Scientist: The target is a YhbY family RNA-binding protein from a Candidatus Bathyarchaeota archaeon, with this sequence: MKKRTVRKTRRSQTGVEKPAVRIGKKGATDSVMKEIFKHLDKEETVKVKILRTALVDEGAENIAHKVAAATGAKIVQIRGHTFTLYLPKTAKKVFIRRSAE

The starting design is an 80-residue minibinder: SYLARRVRRELRKAKTPEEFLETVKRVGRMVRGAGPSLNEMMPVLFAVDGVAMSFAKRNGLSADFVDRATDIALDIINAQ

Modelled complex:
């Protein structure tokens, strides 16, 4: 009888399998925010891990909402000390209705 | 994915902006009932955004309409 190894892996066709960005004790610094936005610009989504040192004064939900507001992204999920953001390309492209002709 | 395909099919039936947003609510409840993982939710969100964008372009609607449609889907899918 084979002993089953329990492995918790999440595979995503969208590429959100593991955190791409980490928020440490200094919080969502300008450097962290630029990195978050870079991932959102490239893939429209980013998974962010909040290190325990970042949680001393602030909860994960509050951090996620602040980052979402700052990037204009939507929060897809907050789970444990991670959150996933979504910023569709349509939100970055302005639908300009111009009657130039 | 099966959920995203189903979502696209339903959303494409809508003729008016009001019908579209009501359809987003209906498919959002369907997706929530399926209990999707994050990997299943992301294709659904891409589907809502994509079909909303096509609909908005055909109907002379702004990016605000697309944003509203996506917000509605997220709110419903994440409702407990």
């Amino acid at each position: 009888m084979k002993k089953r190894t329990v492995r918790k892996t999440r595979r995503s066709q969208t590429g959100v399998e593991k955190p791409a960005v980490r928020i440490g004790k200094k919080g969502a610094t300008d450097s962290v925010m630029k990195e978050i936005f870079k991932h959102l610009d490239k893939e429209e989504t980013v998974k962010v891990k909040i290190l325990r040192t970042a949680l001393v004064d602030e909860g994960a939900e509050n951090i996620a909402h602040k980052v979402a507001a700052a990037t204009g992204a939507k929060i897809v999920q907050i789970r444990g000390h991670t959150f996933t953001l979504y910023l569709p390309k349509t939100a970055k492209k302005v639908f300009i209705r111009r009657s130039a002709e | 994915s099966y959920l995203a395909r189903r979502v696209r099919r339903e959303l494409r039936k809508a003729k008016t902006p009001e019908e579209f947003l009501e359809t987003v609510k209906r498919v959002g409840r369907m997706v929530r009932g399926a209990g999707p993982s994050l990997n299943e939710m992301m294709p659904v969100l891409f589907a809502v955004d994509g079909v909303a964008m096509s609909f908005a372009k055909r109907n002379g609607l702004s990016a605000d309409f697309v944003d509203r449609a996506t917000d509605i889907a997220l709110d419903i899918i994440n409702a407990q």

All structures and binding effects here are model predictions, so experiments might show something different.

The first round changes binder Met41 to Lys. The methionine, in helix 3, rests against target Val76. Is any binding penalty predicted?

Colleague: No appreciable one, and no bonus either, so the parent sequence keeps Met41. Lysine also lies against target Val76, probably because its long hydrocarbon stem can stand in for methionine.

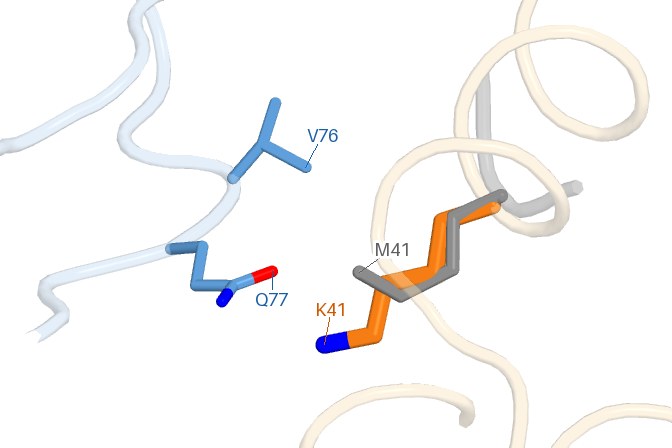
Binder Met41 to Lys, with the old side chain gray, the new one orange, and target Val76 and Gln77 blue. Dashes in these pictures mark polar contacts in a single prediction; some don't hold up in repeat predictions, and the text doesn't count them.

Scientist: Next come Met42 to His and Gly60 to Tyr. Met42 contacts target Val76 and Tyr86, while Gly60 sits in a binder loop with no lasting target contact. Is this variant predicted to bind less well than the parent sequence?

Colleague: Yes, less well, so both changes are dropped. The binder can't be placed reliably on the target. Polar histidine may suit that hydrophobic patch poorly, but losing a flexible loop glycine could also matter.

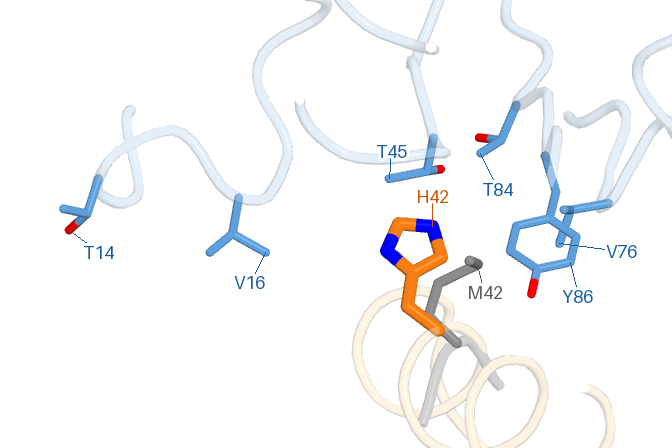
Binder Met42 to His, with target Val16, Thr45, Val76 and Tyr86.

Scientist: Binder Asp49, in helix 3, only grazes target Tyr86, Pro88 and Thr90. How would Asp49 to Phe, together with Gly60 to Glu in the loop, change engagement with the target?

Colleague: The pair greatly weakens predicted engagement, and the parent sequence stays. There is no dependable bound structure to inspect. The phenyl ring might crowd the target, though its effect can't be separated from the loop change.

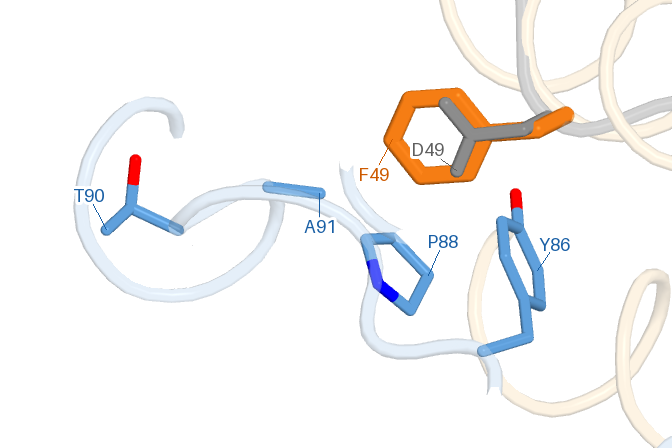
Binder Asp49 to Phe, with target Tyr86, Pro88 and Thr90.

Scientist: Binder Leu45 lies against target Val76 and Tyr86, and binder Ala63, in helix 4, brushes target Thr90. Suppose I claim that Leu45 to Trp with Ala63 to Tyr makes a better binder. Agree or disagree?

Colleague: Disagree; it is predicted to bind worse, and neither change is kept. Its placement is uncertain. Both replacements add large rings, and either might need more room than the interface offers.

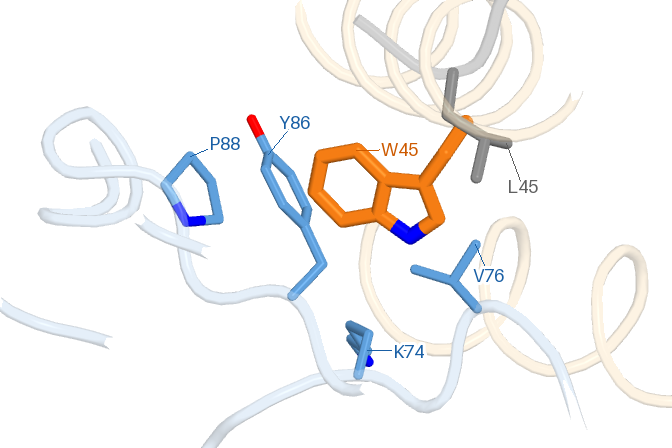
Binder Leu45 to Trp, with target Lys74, Val76 and Tyr86.

Scientist: Now take Leu38 to Tyr and Ser62 to Trp. Leu38, in helix 3, nestles among target Val16, Gln77 and Thr84, while the binder's loop residue Ser62 has no consistent partner. Do they carry a computed binding penalty?

Colleague: Yes, a penalty, so the parent sequence stands. No trustworthy arrangement of the complex emerges. Tyrosine may be too bulky for the leucine's niche, although the tryptophan could be responsible instead.

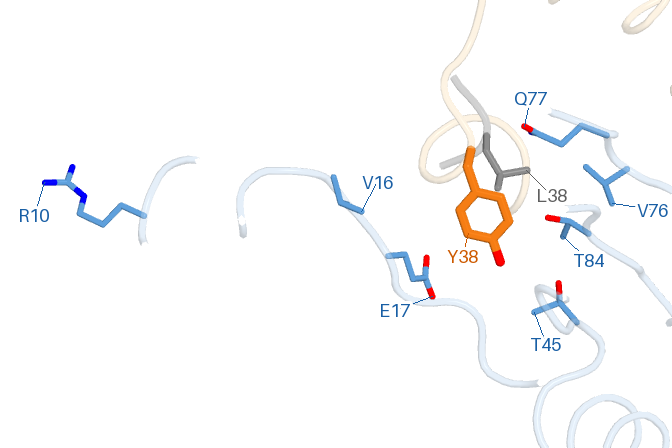
Binder Leu38 to Tyr, with target Val16, Gln77 and Thr84.

Scientist: What about binder Met42 to Ile alone, replacing the methionine that touches target Val76 and Tyr86? Would it bind less well than the parent sequence?

Colleague: No, it is predicted to bind better, and it becomes the parent sequence. Isoleucine keeps the contact with target Val76 and meets Thr45 in place of Tyr86. A compact, branched hydrophobic side chain probably fits these strands more snugly, with less flexibility to lose on binding.

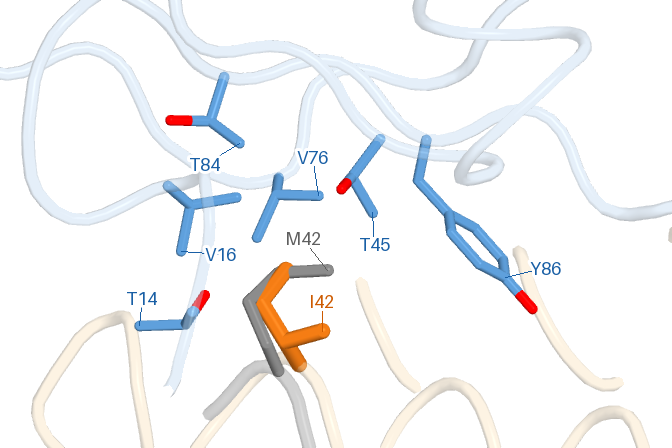
Binder Met42 to Ile, with target Thr45, Val76 and Tyr86.

Scientist: Binder Asn39, in helix 3, skims target Thr14, Val16 and Glu17. Binder Thr70, in helix 4, leans on target Lys74. How would Asn39 to Lys and Thr70 to Val affect engagement?

Colleague: They greatly strengthen modelled engagement, and both enter the parent sequence. Lys39 settles against target Glu17, and Val70 keeps the contact with target Lys74. Elsewhere, binder Asp49 now presses against target Tyr86 and hydrogen bonds to it and to the backbone of target Lys89. The new lysine plausibly complements the acidic glutamate, while valine may suit the hydrocarbon stem of Lys74. Neither change can take the credit alone.

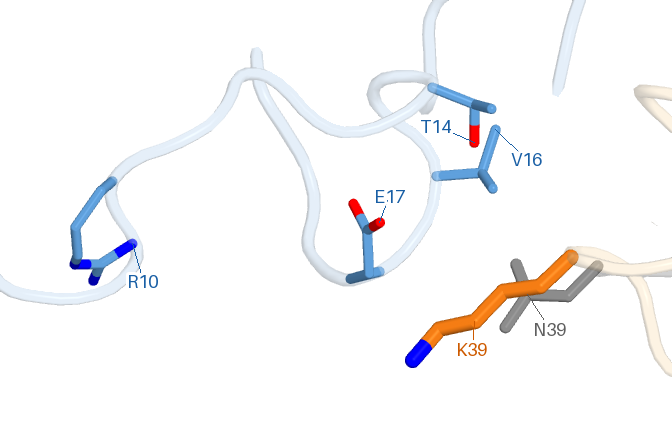
Binder Asn39 to Lys, with target Thr14, Val16 and Glu17.

Scientist: Binder Leu38 now touches target Val16, Val76, Gln77 and Thr84, and binder Lys39 meets target Glu17. My claim is that Leu38 to Asp with Lys39 to Glu improves binding. Do you agree?

Colleague: I disagree; predicted binding is far worse, and both are discarded. Asp38 forms salt bridges with target Lys47 and Arg79 and touches Gln77, while Glu39 lies against target Gly15. Binder Met41 gains contact with target Val76, but binder Ile42 loses it, and binder Asp49 lets go of target Tyr86. The new salt bridges apparently can't repay the lost packing, and target Glu17 may also repel the new glutamate.

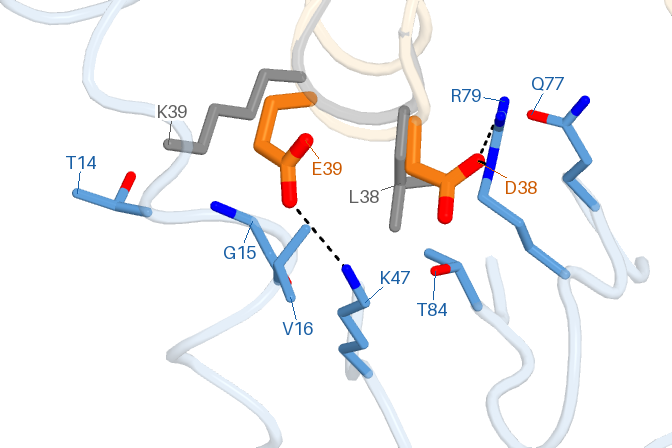
Binder Leu38 to Asp and Lys39 to Glu, with the old binder overlaid on the new pose and target Gly15, Lys47, Gln77 and Arg79 shown.

Scientist: Binder Gly50, in helix 3, hardly reaches target Lys89. Is any binding penalty expected from Gly50 to Asp?

Colleague: None to speak of, and no bonus either, so Gly50 stays. The aspartate lies against target Lys89 and forms a salt bridge with it. That attraction may only just offset the cost of taking water away from the charged groups.

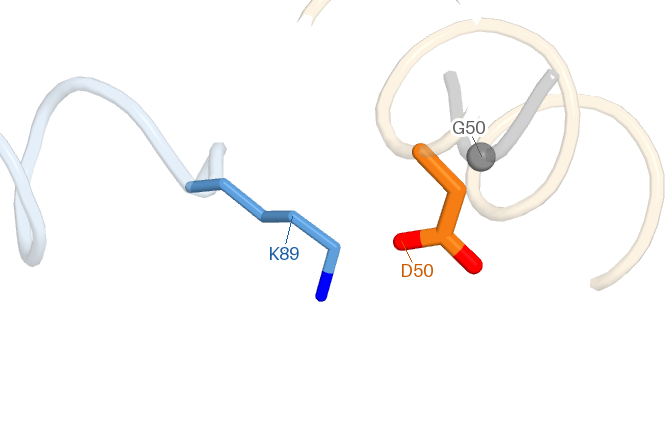
Binder Gly50 to Asp, with target Lys89.

Scientist: This round pairs Phe46 to Leu in helix 3 with Asp67 to Ala in helix 4. Phe46 covers target Glu44, Thr45 and Tyr86, while Asp67 lightly touches target Lys74, Pro88 and Thr90. Does the variant bind less well in the predictions?

Colleague: Yes, far less well, and the parent sequence is unchanged. The bound position is too uncertain to give contacts. Leucine may fail to replace the ring's broad surface, and alanine removes a negative charge near target Lys74. Either loss could contribute.

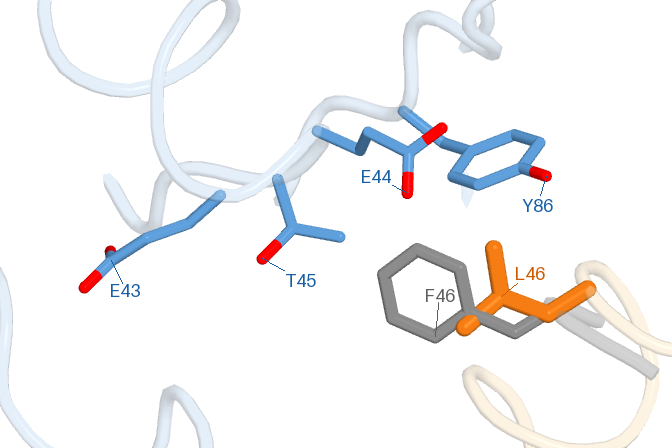
Binder Phe46 to Leu, with target Glu44, Thr45 and Tyr86.

Scientist: Binder Ile42 contacts target Thr45 and Val76. Binder Asp49 sits against target Tyr86 and Lys89, hydrogen bonding to the tyrosine and the lysine's backbone. What would Ile42 to Val with Asp49 to Glu do to engagement?

Colleague: They sharply weaken computed engagement, so neither is retained. The binder shifts, bringing its Val70 against target Tyr86. Val42 touches target Val16 and Thr45 but loses Val76. Glu49 keeps the hydrogen bonds and contacts target Pro88 and Lys89, yet comes close to target Glu44. Repulsion between those acids, reduced packing from the smaller valine, or both could explain why such conservative changes cost so much.

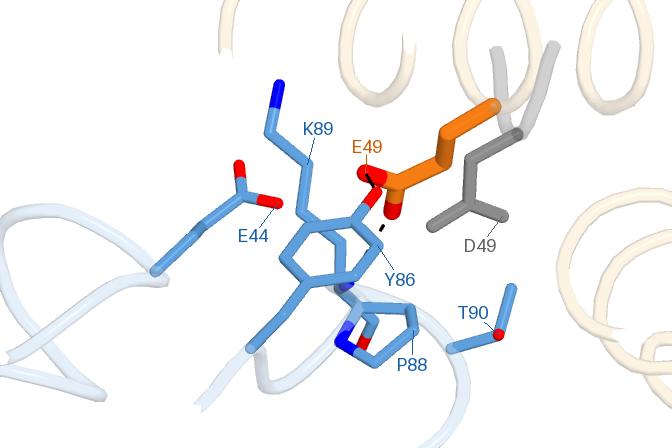
Binder Asp49 to Glu, with target Glu44, Tyr86, Pro88 and Lys89.

Scientist: Consider binder Asp49 to Trp with Gly50 to Trp, replacing that hydrogen-bonding aspartate and the glycine beside target Lys89. The claim is that this makes a better binder. Agree or disagree?

Colleague: Disagree; it is expected to bind far worse, and the parent sequence holds. No convincing docked position appears. Adjacent tryptophans probably crowd the target around Lys89, and neither can accept hydrogen bonds through its side chain as aspartate does.

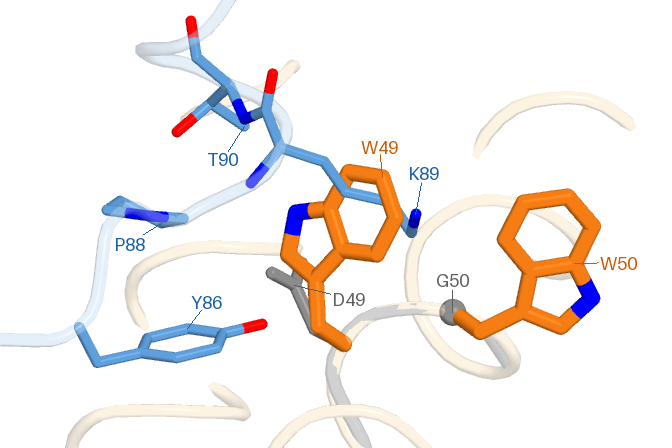
Binder Asp49 to Trp and Gly50 to Trp, overlaid on the parent's pose, with target Tyr86, Pro88, Lys89 and Thr90.

Scientist: Then there is binder Asp49 to Val by itself, where the aspartate bonds to target Tyr86 and the Lys89 backbone. Any predicted binding penalty?

Colleague: Yes, a large one, so Asp49 stays. The variant's contacts can't be established, but the loss traces to this position alone. Valine is fairly close in size but its side chain can't hydrogen bond, which suggests that aspartate's polar interactions matter here.

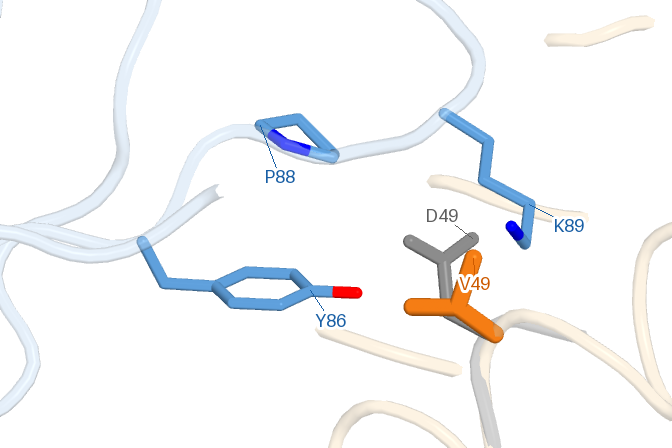
Binder Asp49 to Val, overlaid on the parent's pose, with target Tyr86, Pro88 and Lys89.

Scientist: Binder Lys39 rests on target Glu17, and binder Met53, farther along helix 3, rests on target Lys89. With Lys39 to Asn and Met53 to Glu, does the variant bind less well than the parent sequence?

Colleague: Yes, much less well by prediction, so neither carries forward. Asn39 only brushes target Arg11, Val16 and Glu17, and Glu53 meets target Thr90. The binder moves, its Asp49 losing both packing and the backbone hydrogen bond with target Lys89, and its Ala63 leaving target Thr90. Giving up either the positive charge or methionine's hydrophobic contact could unseat the helix.

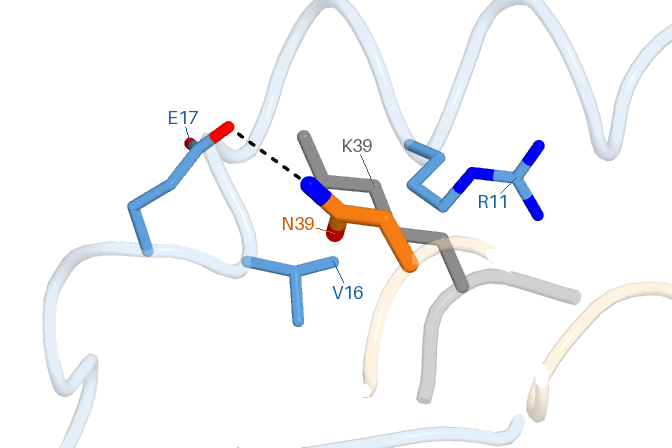
Binder Lys39 to Asn, with target Arg11, Val16 and Glu17.

Scientist: How would binder Lys39 to Asn with Asp49 to Leu alter engagement? The lysine contacts target Glu17, and the aspartate holds target Tyr86 and Lys89.

Colleague: They weaken predicted engagement severely, and both are set aside. The complex has no well-defined arrangement. Like valine, leucine lacks aspartate's hydrogen-bonding group, which could account for the result, although losing the lysine may add to it.

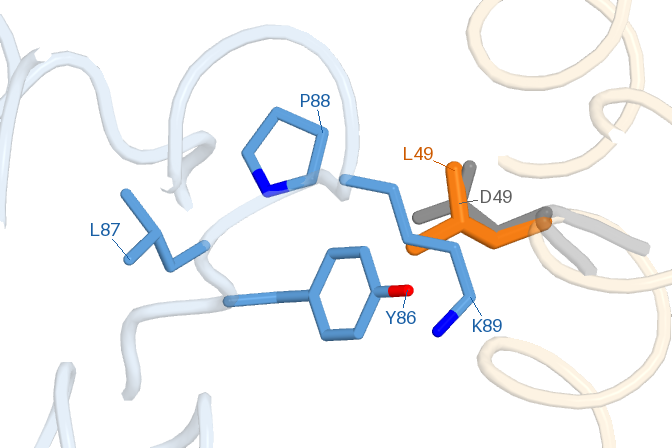
Binder Asp49 to Leu, overlaid on the parent's pose, with target Tyr86, Pro88 and Lys89.

Scientist: Binder Met41 now only grazes target Val76 and Gln77, and the binder's own Ile76, in helix 4, has no regular target contact. I claim that Met41 to Lys with Ile76 to Ala gives a better binder. Agree or disagree?

Colleague: Agree, it is predicted to bind better, and both changes join the parent sequence. Lys41 lies against target Val76 and hydrogen bonds to target Gln77, despite the nearby positive charge of target Arg79. Ala76 still has no steady partner. The hydrogen bond may help, but Met41 to Lys alone made little difference in the starting design. The gain could depend on the intervening changes, or on an effect of Ala76 that the contacts don't explain.

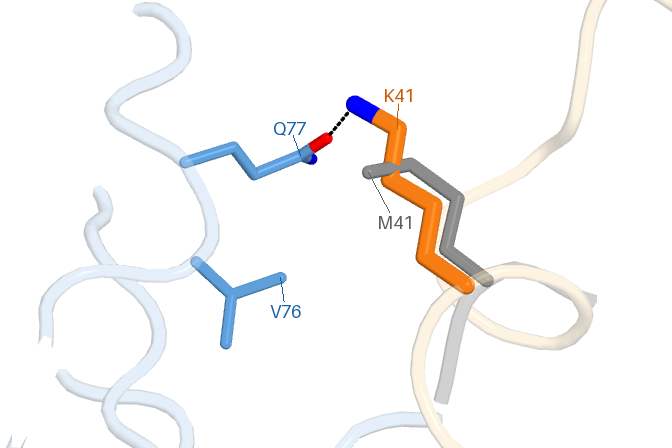
Binder Met41 to Lys, with target Val76 and Gln77.

Scientist: Which design comes out best overall?

Colleague: The one carrying Asn39 to Lys, Met41 to Lys, Met42 to Ile, Thr70 to Val and Ile76 to Ala. It is predicted to bind far better than the start, with a confidently modelled interface. Its sequence is: SYLARRVRRELRKAKTPEEFLETVKRVGRMVRGAGPSLKEKIPVLFAVDGVAMSFAKRNGLSADFVDRAVDIALDAINAQ

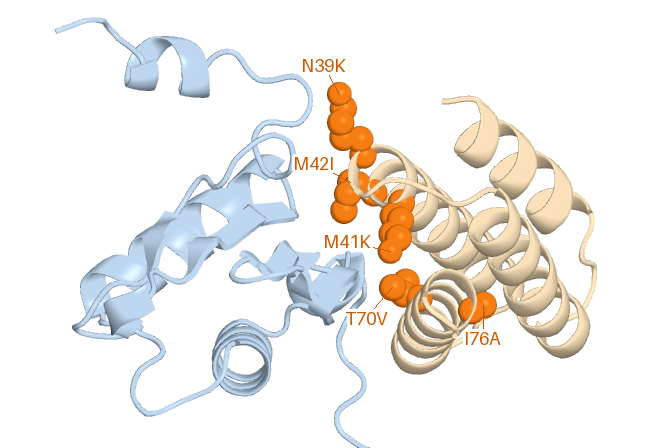
The whole final complex, with the target pale blue, the binder pale orange, and side chains that differ from the start as orange spheres.

Scientist: So what does this target want from a binder?

Colleague: The predictions favor a hydrophobic face on binder helix 3, laid across the target strands bearing Thr45, Val76, Thr84 and Tyr86. That means leucines at binder positions 38 and 45, isoleucine at 42 and phenylalanine at 46. Beside them they favor the short, acidic Asp49, hydrogen bonded to target Tyr86 and the Lys89 backbone. Binder Ile42 and Asp49 have the clearest support, since single changes isolate their effects.

Around that core, the favored design pairs binder Lys39 with target Glu17 in a salt bridge, bonds binder Lys41 to target Gln77, and sets binder Met53 against target Lys89 and Phe95. Helix 4 surrounds target Lys74 with acidic Asp67 and Asp71 and hydrophobic Val70 and Leu74, while its Asn78 hydrogen bonds to the backbone of target Val76.

The predictions disfavor replacing binder Asp49. They also disfavor variants with extra bulky rings along helix 3 or polar side chains at binder positions 38 and 42, though that evidence comes from paired changes. An added salt bridge is no assurance of better predicted binding, especially when it comes at the expense of hydrophobic packing.